# An antibody Fv against a Pectobacterium antitoxin

The starting design was an antibody Fv set against the helices and loops of an MbcA/ParS/Xre antitoxin family protein from Pectobacterium. All structures and binding outcomes here were predicted by a model, not measured.

Target: MLSQVGNAAYAIEQAVALCEGDVSLAERWLSEPNRALEWKTPAEMLSSQSGIDEVLRLIKQLQHGVYR

Starting design: VH: QITLKESGPTLVKPTQTLTLTCTVSGFSLTSYDIHWIRQPPGKALEWLGVIFYDGDKDYNAAFMSRLTITKDNSKNQVVLTMNNMDPVDTATYYCARLLRATQTFAYWGQGTLVTVSS VL: DIQMTQSPSSLSASVGDRVTITCKASQDIEKYLAWYQQKPGKAPKLLIYDAKNRMTGVPDRFSGSGYGTDFTFTISSLQPEDIATYFCQQYEYSEYTFGQGTKLEIK

Predicted starting complex, target first:
Amino acid sequence: MLSQVGNAAYAIEQAVALCEGDVSLAERWLSEPNRALEWKTPAEMLSSQSGIDEVLRLIKQLQHGVYR
Amino acid sequence: QITLKESGPTLVKPTQTLTLTCTVSGFSLTSYDIHWIRQPPGKALEWLGVIFYDGDKDYNAAFMSRLTITKDNSKNQVVLTMNNMDPVDTATYYCARLLRATQTFAYWGQGTLVTVSS
Amino acid sequence: DIQMTQSPSSLSASVGDRVTITCKASQDIEKYLAWYQQKPGKAPKLLIYDAKNRMTGVPDRFSGSGYGTDFTFTISSLQPEDIATYFCQQYEYSEYTFGQGTKLEIK
Repeated sequence: MLSQVGNAAYAIEQAVALCEGDVSLAERWLSEPNRALEWKTPAEMLSSQSGIDEVLRLIKQLQHGVYR
Repeated sequence: QITLKESGPTLVKPTQTLTLTCTVSGFSLTSYDIHWIRQPPGKALEWLGVIFYDGDKDYNAAFMSRLTITKDNSKNQVVLTMNNMDPVDTATYYCARLLRATQTFAYWGQGTLVTVSS
Repeated sequence: DIQMTQSPSSLSASVGDRVTITCKASQDIEKYLAWYQQKPGKAPKLLIYDAKNRMTGVPDRFSGSGYGTDFTFTISSLQPEDIATYFCQQYEYSEYTFGQGTKLEIK
């Protein structure tokens, strides 16, 4: 596959990378309500393409630090 | 293997300028922000400031008039400069990095005690 | 600035005891509270984030709870290696602030 943008598997891979390879931490991160997602979990967002896009955007924001 | 290590003088006289270096390994300073945090003996930790991956900075308002944080990405070094040191600035100084997923300080240097006295 | 007030400031307990430390924020910080363990001469070690979530490798006897302004950290059965100072930290607001710490000793 040339693109992994917009699929749930890719979003899960990016969450694991955000957790620096800690799969247990990533599973929890995906299952916990997140304020940036209006207190929905990242996992429940992955059931739609628009939700996947929102989760990927959040991951990019977190990669660039908090105080911007 | 992520490491941070603070180095610099351990004794500074009042009014002198403190310069501390944080040397990092296991990650790139072009990708991660570095924070400075200090702990006076027996007291709470105090956040001093951050240098972001892109070179932007943010300082605690209480210190911003005498605090400068800079870095050299190629040397993996972040430098804290604090002017006009006073005995109340005696503390252990740490550099630290966040874990991005949690936005909490998961990675710390060992710390270096800086004593400010005559 | 957000003040973080811990109580008690020190505590002495026996191996096997349940230990409870509280942290109060001067403003609503939602869930954004972390707990750290600091042993003498060492850097802080992150134990709990988002009020209740243990970091990987942190023993089950450590737990946290709370939301808003009132937070609790519990060690369910104190072990000899738990001698340390424990700090809370808020990270809802940009100028991070820390509790003054609770020094825990074993009788």

With each chain numbered sequentially, heavy-chain CDR-H3 covered target Leu18, Cys19, Leu25 and Leu62 and formed a salt bridge with target Glu20. CDR-H2 reached target His64 and Arg68. The light chain faced a more charged surface, including target Arg28, Glu32 and Arg35, along with Trp39.

## CDR-H2 and the hydrophobic patch

The first design changed heavy-chain Phe52 to Arg and Tyr53 to Ser, and predicted affinity stayed about level. The rings had rested against target Arg68 and His64, respectively, and neither replacement found a lasting partner, suggesting that this edge contributed little. The starting design remained the current lead.

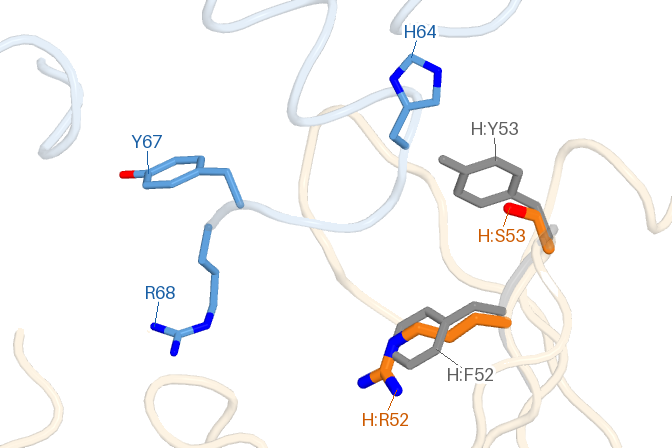
Heavy-chain Phe52 to Arg and Tyr53 to Ser, with old side chains gray, new ones orange, and target His64, Tyr67 and Arg68 blue. The close-ups each come from a single predicted structure, whose polar contacts are dashed; the text counts only contacts that most of the models share.

With heavy-chain Ala101 to Met and light-chain Thr56 to His, predicted affinity fell sharply. Alanine had sat against target Leu18 and Cys19; methionine also reached Ala15 and Trp29, possibly crowding the site. Histidine lost threonine's hydrogen bond to target Asp22, so either mutation could have been responsible.

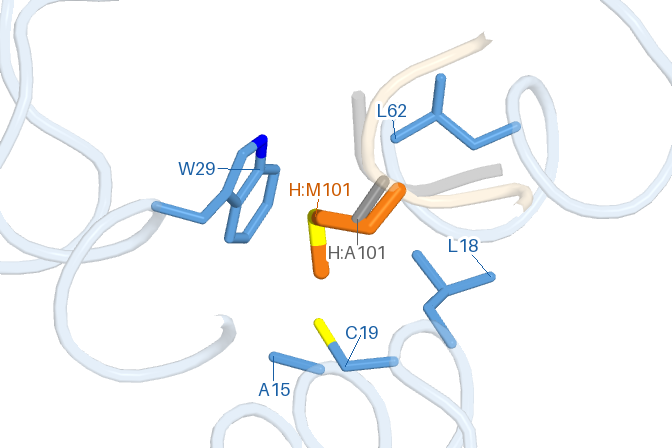
Heavy-chain Ala101 to Met among target Ala15, Leu18, Cys19, Trp29 and Leu62.

## The light-chain loops and CDR-H3

Changing light-chain Asn53 to Ser and Ser94 to Gly was computed to be unfavorable. Position 53 traded contact with target Arg28 for a hydrogen bond to Glu32, which lost its salt bridge with light-chain Lys52, perhaps a poor exchange. Position 94 had no stable target contact in either form.

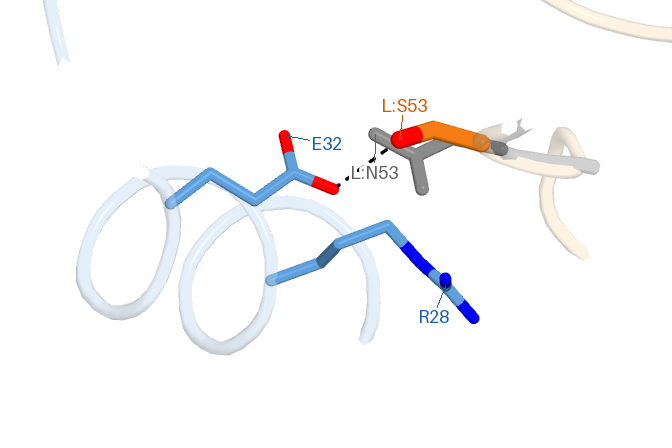
Light-chain Asn53 to Ser beside target Arg28 and Glu32.

Heavy-chain Leu98 to His and light-chain Tyr96 to Phe left predicted affinity essentially unchanged. The old residues had hardly engaged the target, and both new rings met target Tyr67. That added contact brought no evident benefit, and neither mutation was kept.

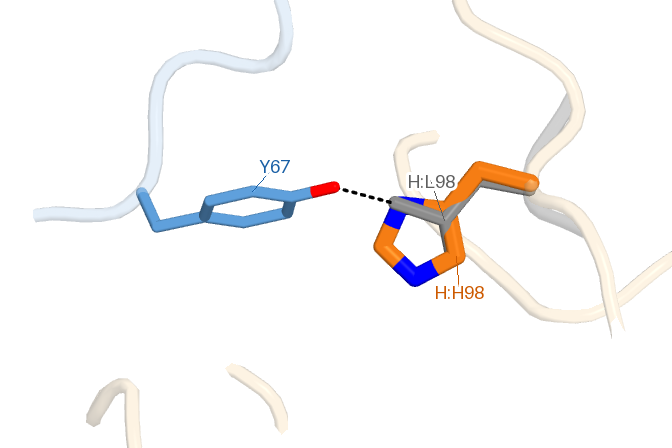
Heavy-chain Leu98 to His near target Tyr67.

Next came heavy-chain Thr102 to Ile and light-chain Tyr32 to Phe. Predicted affinity rose, making this the current lead. Isoleucine only grazed target Leu25, where threonine had fitted closely, and phenylalanine kept tyrosine's contact with target Arg35 but not Trp39. These contacts did not explain the gain, though each mutation removed a hydroxyl, which can be costly to bury.

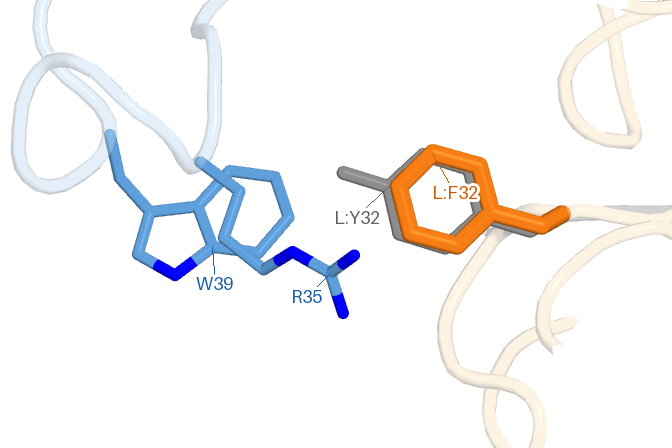
Light-chain Tyr32 to Phe with target Arg35 and Trp39.

A design carrying heavy-chain Asp54 to Gln and Leu99 to Met was less likely to bind, by the model. Glutamine brushed target His64, whereas aspartate had no partner in the current lead, and methionine retained leucine's contact with target Leu25. The cause was unclear, although a flexible methionine can cost more to hold still.

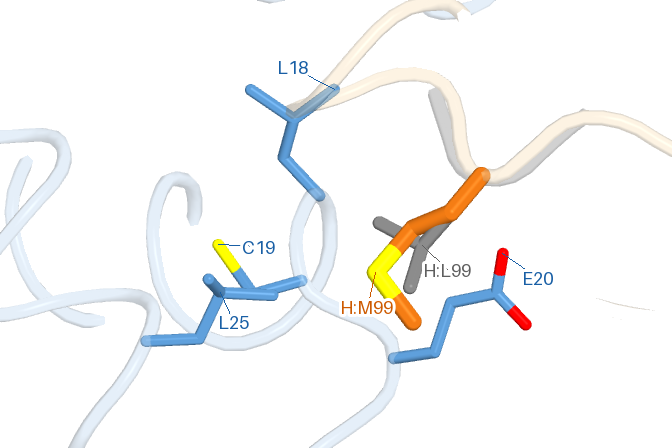
Heavy-chain Leu99 to Met near target Leu18, Cys19, Glu20 and Leu25.

## Around target Trp39, Arg35 and Gln63

Heavy-chain Phe52 to Arg was then paired with light-chain Lys31 to Ile, and predicted affinity increased, so both joined the current lead. Isoleucine gave up lysine's hydrogen bond to the target Pro33 backbone but stayed against Trp39, plausibly suiting that ring better. Arginine skimmed target Tyr67, where phenylalanine had been idle, and the heavy-chain Ala101 backbone gained a hydrogen bond to target Trp29. Neither mutation could be credited alone.

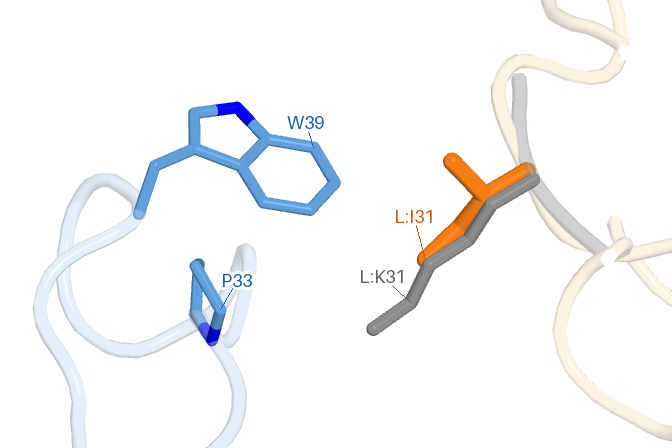
Light-chain Lys31 to Ile beside target Pro33 and Trp39.

Combining heavy-chain Arg100 to Gln with light-chain Glu30 to Arg was computed to be strongly unfavorable. Glutamine preserved the hydrogen bond to the target Gln63 backbone while losing contact with Leu62. At light-chain position 30, a salt bridge to target Arg35 became a meeting of positive charges, and the next two residues lost their hold on target Trp39 and Arg35. Repulsion seemed the likelier cause.

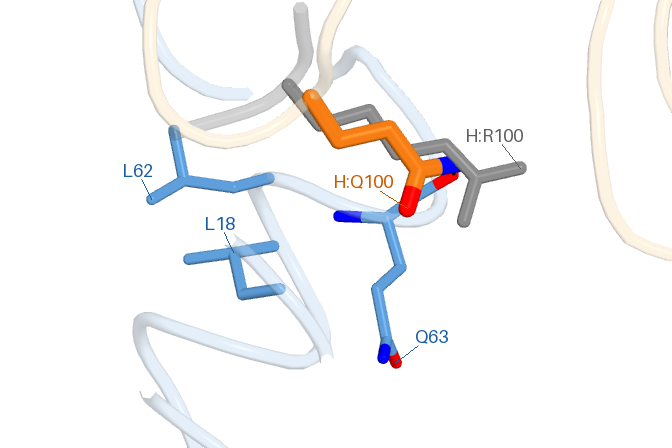
Heavy-chain Arg100 to Gln with target Leu18, Leu62 and Gln63.

## From target Leu18 to Glu32

After heavy-chain Tyr32 to Arg and light-chain Asn53 to Ser, predicted affinity decreased. Arginine turned a marginal contact with target Glu20 into a salt bridge, but heavy-chain Tyr107 lost its hydrogen bond and packing there. Serine again switched from target Arg28 to Glu32. The new polar bonds may have been worth less than the contacts they replaced.

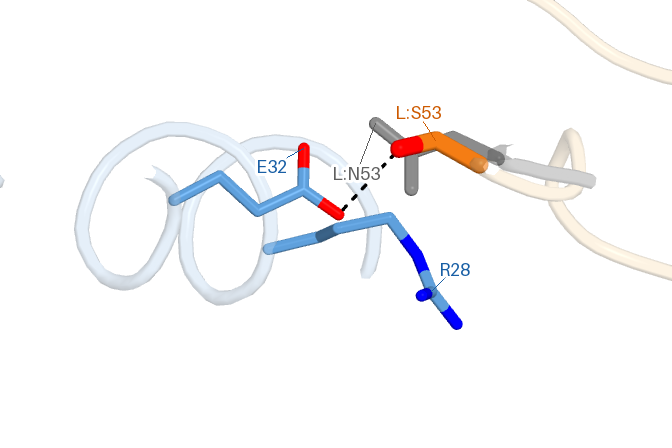
Light-chain Asn53 to Ser near target Arg28 and Glu32.

Heavy-chain Ile102 to Val with light-chain Arg54 to Thr lowered predicted affinity. Valine sat closer against target Leu25, while threonine, like arginine, only skirted target Arg28. Loss of the hydrogen bond between heavy-chain Ala101 and target Trp29 may have mattered more.

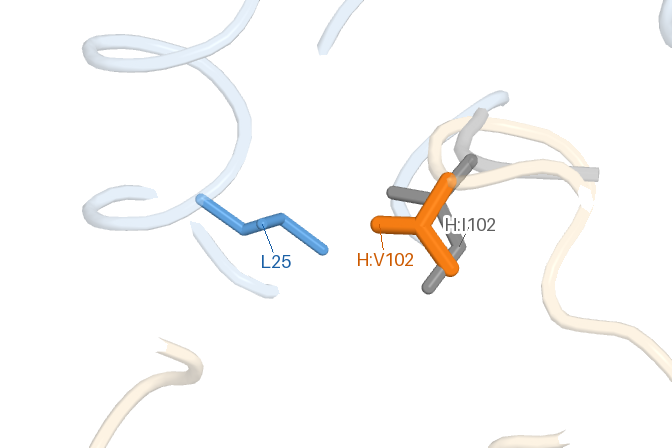
Heavy-chain Ile102 to Val next to target Leu25.

Another design changed light-chain Phe32 to Trp and Asn53 to Glu, and predicted affinity fell steeply. Tryptophan kept contact with target Arg35 and added Arg68. Glutamate formed a salt bridge with asparagine's old neighbor, target Arg28, but both it and light-chain Asp50 lay near the negative target Glu32. This clustering of acids probably hurt, and the bonds from light-chain Lys52 to target Glu32 and heavy-chain Ala101 to target Trp29 also disappeared.

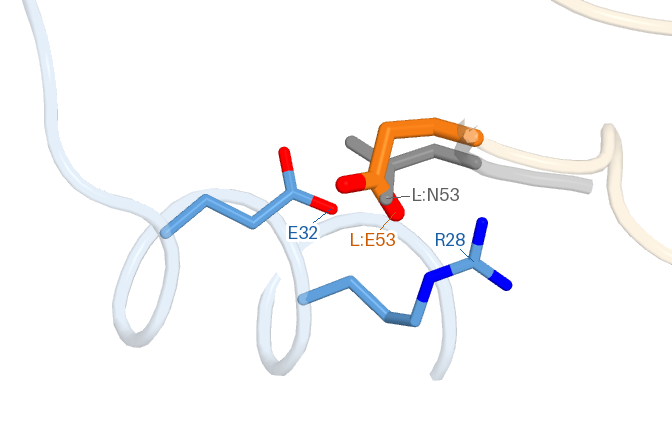
Light-chain Asn53 to Glu with target Arg28 and Glu32.

Heavy-chain Tyr53 to His and Ala101 to Met made binding much less likely, by the model. Histidine loosened the contact with target His64. Methionine again spread from target Leu18 and Cys19 to Ala15 and Trp29, while its backbone hydrogen bond moved from Trp29 to Leu18. Heavy-chain Tyr107 also lost its bond to target Glu20. Both designs with this methionine fared badly, suggesting limited room, though neither tested it alone.

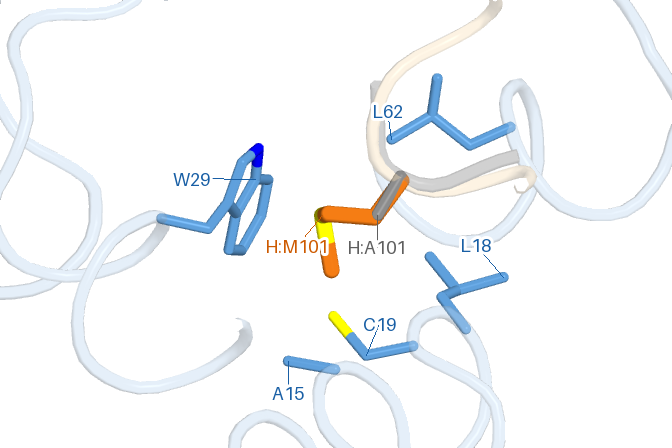
Heavy-chain Ala101 to Met beside target Ala15, Leu18, Cys19, Trp29 and Leu62.

## Target Leu25 and the helix carrying Gln63

With heavy-chain Arg100 to Gln and light-chain Met55 to Phe, predicted affinity rose, and this became the current lead. Glutamine released target Leu62 but kept its packing and hydrogen bond at Gln63. Phenylalanine just reached target Leu25, which methionine had not. These small shifts left the gain unexplained, but the result pointed to light-chain Glu30 to Arg as the problem in the earlier pairing.

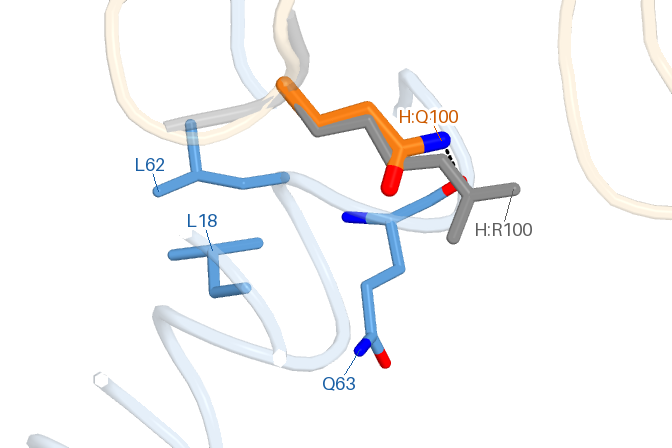
Heavy-chain Arg100 to Gln near target Leu18, Leu62 and Gln63.

Heavy-chain Tyr32 to Ala plus light-chain Tyr49 to Phe was computed to be unfavorable. Phenylalanine maintained the contact with target Leu25. Alanine lost tyrosine's glancing contact with target Glu20, and heavy-chain Tyr107 disengaged from that residue too, hinting that heavy-chain Tyr32 had supported the arrangement.

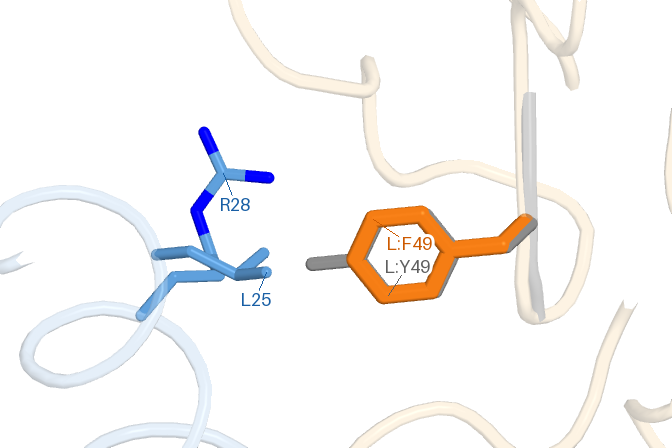
Light-chain Tyr49 to Phe beside target Leu25 and Arg28.

Following heavy-chain Ser31 to Asn and Tyr53 to Ser, predicted affinity held roughly steady, and the current lead stood. Position 31 remained on the fringe of target Gln63, while position 53 let go of target His64, a contact that again looked dispensable.

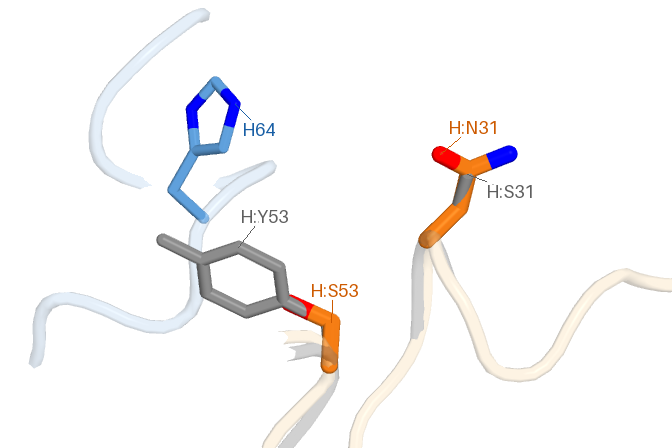
Heavy-chain Tyr53 to Ser and Ser31 to Asn with target His64.

A design with heavy-chain Gln100 to Thr and light-chain Glu92 to Tyr showed a large decrease in predicted affinity. The shorter threonine leaned on target Leu62 and lost the hydrogen bond to the Gln63 backbone. Tyrosine replaced a salt bridge to target Arg35 with a faint contact. Either loss could have driven the decline.

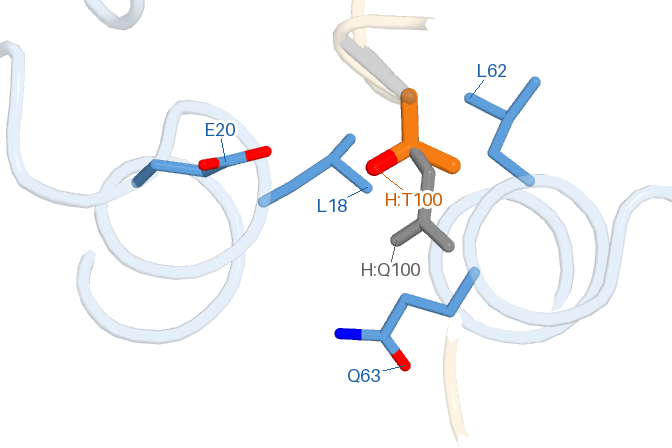
Heavy-chain Gln100 to Thr among target Leu18, Glu20, Leu62 and Gln63.

## The whole interface

The best design combined heavy-chain Phe52 to Arg, Arg100 to Gln and Thr102 to Ile with light-chain Lys31 to Ile, Tyr32 to Phe and Met55 to Phe. Its predicted affinity was far above the start's, and its interface was modelled with confidence.

Final design: VH: QITLKESGPTLVKPTQTLTLTCTVSGFSLTSYDIHWIRQPPGKALEWLGVIRYDGDKDYNAAFMSRLTITKDNSKNQVVLTMNNMDPVDTATYYCARLLQAIQTFAYWGQGTLVTVSS VL: DIQMTQSPSSLSASVGDRVTITCKASQDIEIFLAWYQQKPGKAPKLLIYDAKNRFTGVPDRFSGSGYGTDFTFTISSLQPEDIATYFCQQYEYSEYTFGQGTKLEIK

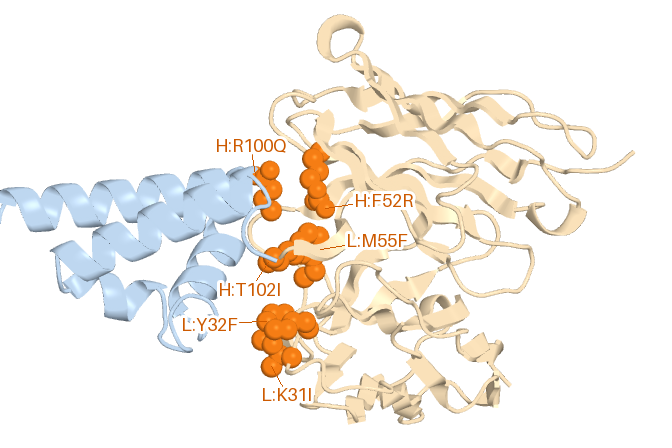
The final complex, with the target pale blue, the binder pale orange and side chains that differ from the start as orange spheres.

In the heavy chain, the predictions favored a small Ala101 against target Leu18 and Cys19, with its backbone bonded to Trp29. They also favored heavy-chain Leu99 and Ile102 near target Leu25, Arg97 and Tyr107 holding target Glu20, and a long polar residue at position 100 bonded to the target Gln63 backbone. Heavy-chain positions 52 and 53 appeared not to need their rings.

In the light chain, they favored acidic Glu30 and Glu92 around target Arg35, hydrophobic residues at 31 and 32 against target Trp39, Lys52 paired with target Glu32, and a neutral Asn53 beside target Arg28.

Because mutations came in pairs, these preferences remained inferences. The predictions argued against bulk at heavy-chain 101, like charges near target Arg35 or Glu32, and new contacts gained at the expense of the bonds to target Glu20, Trp29 or Glu32.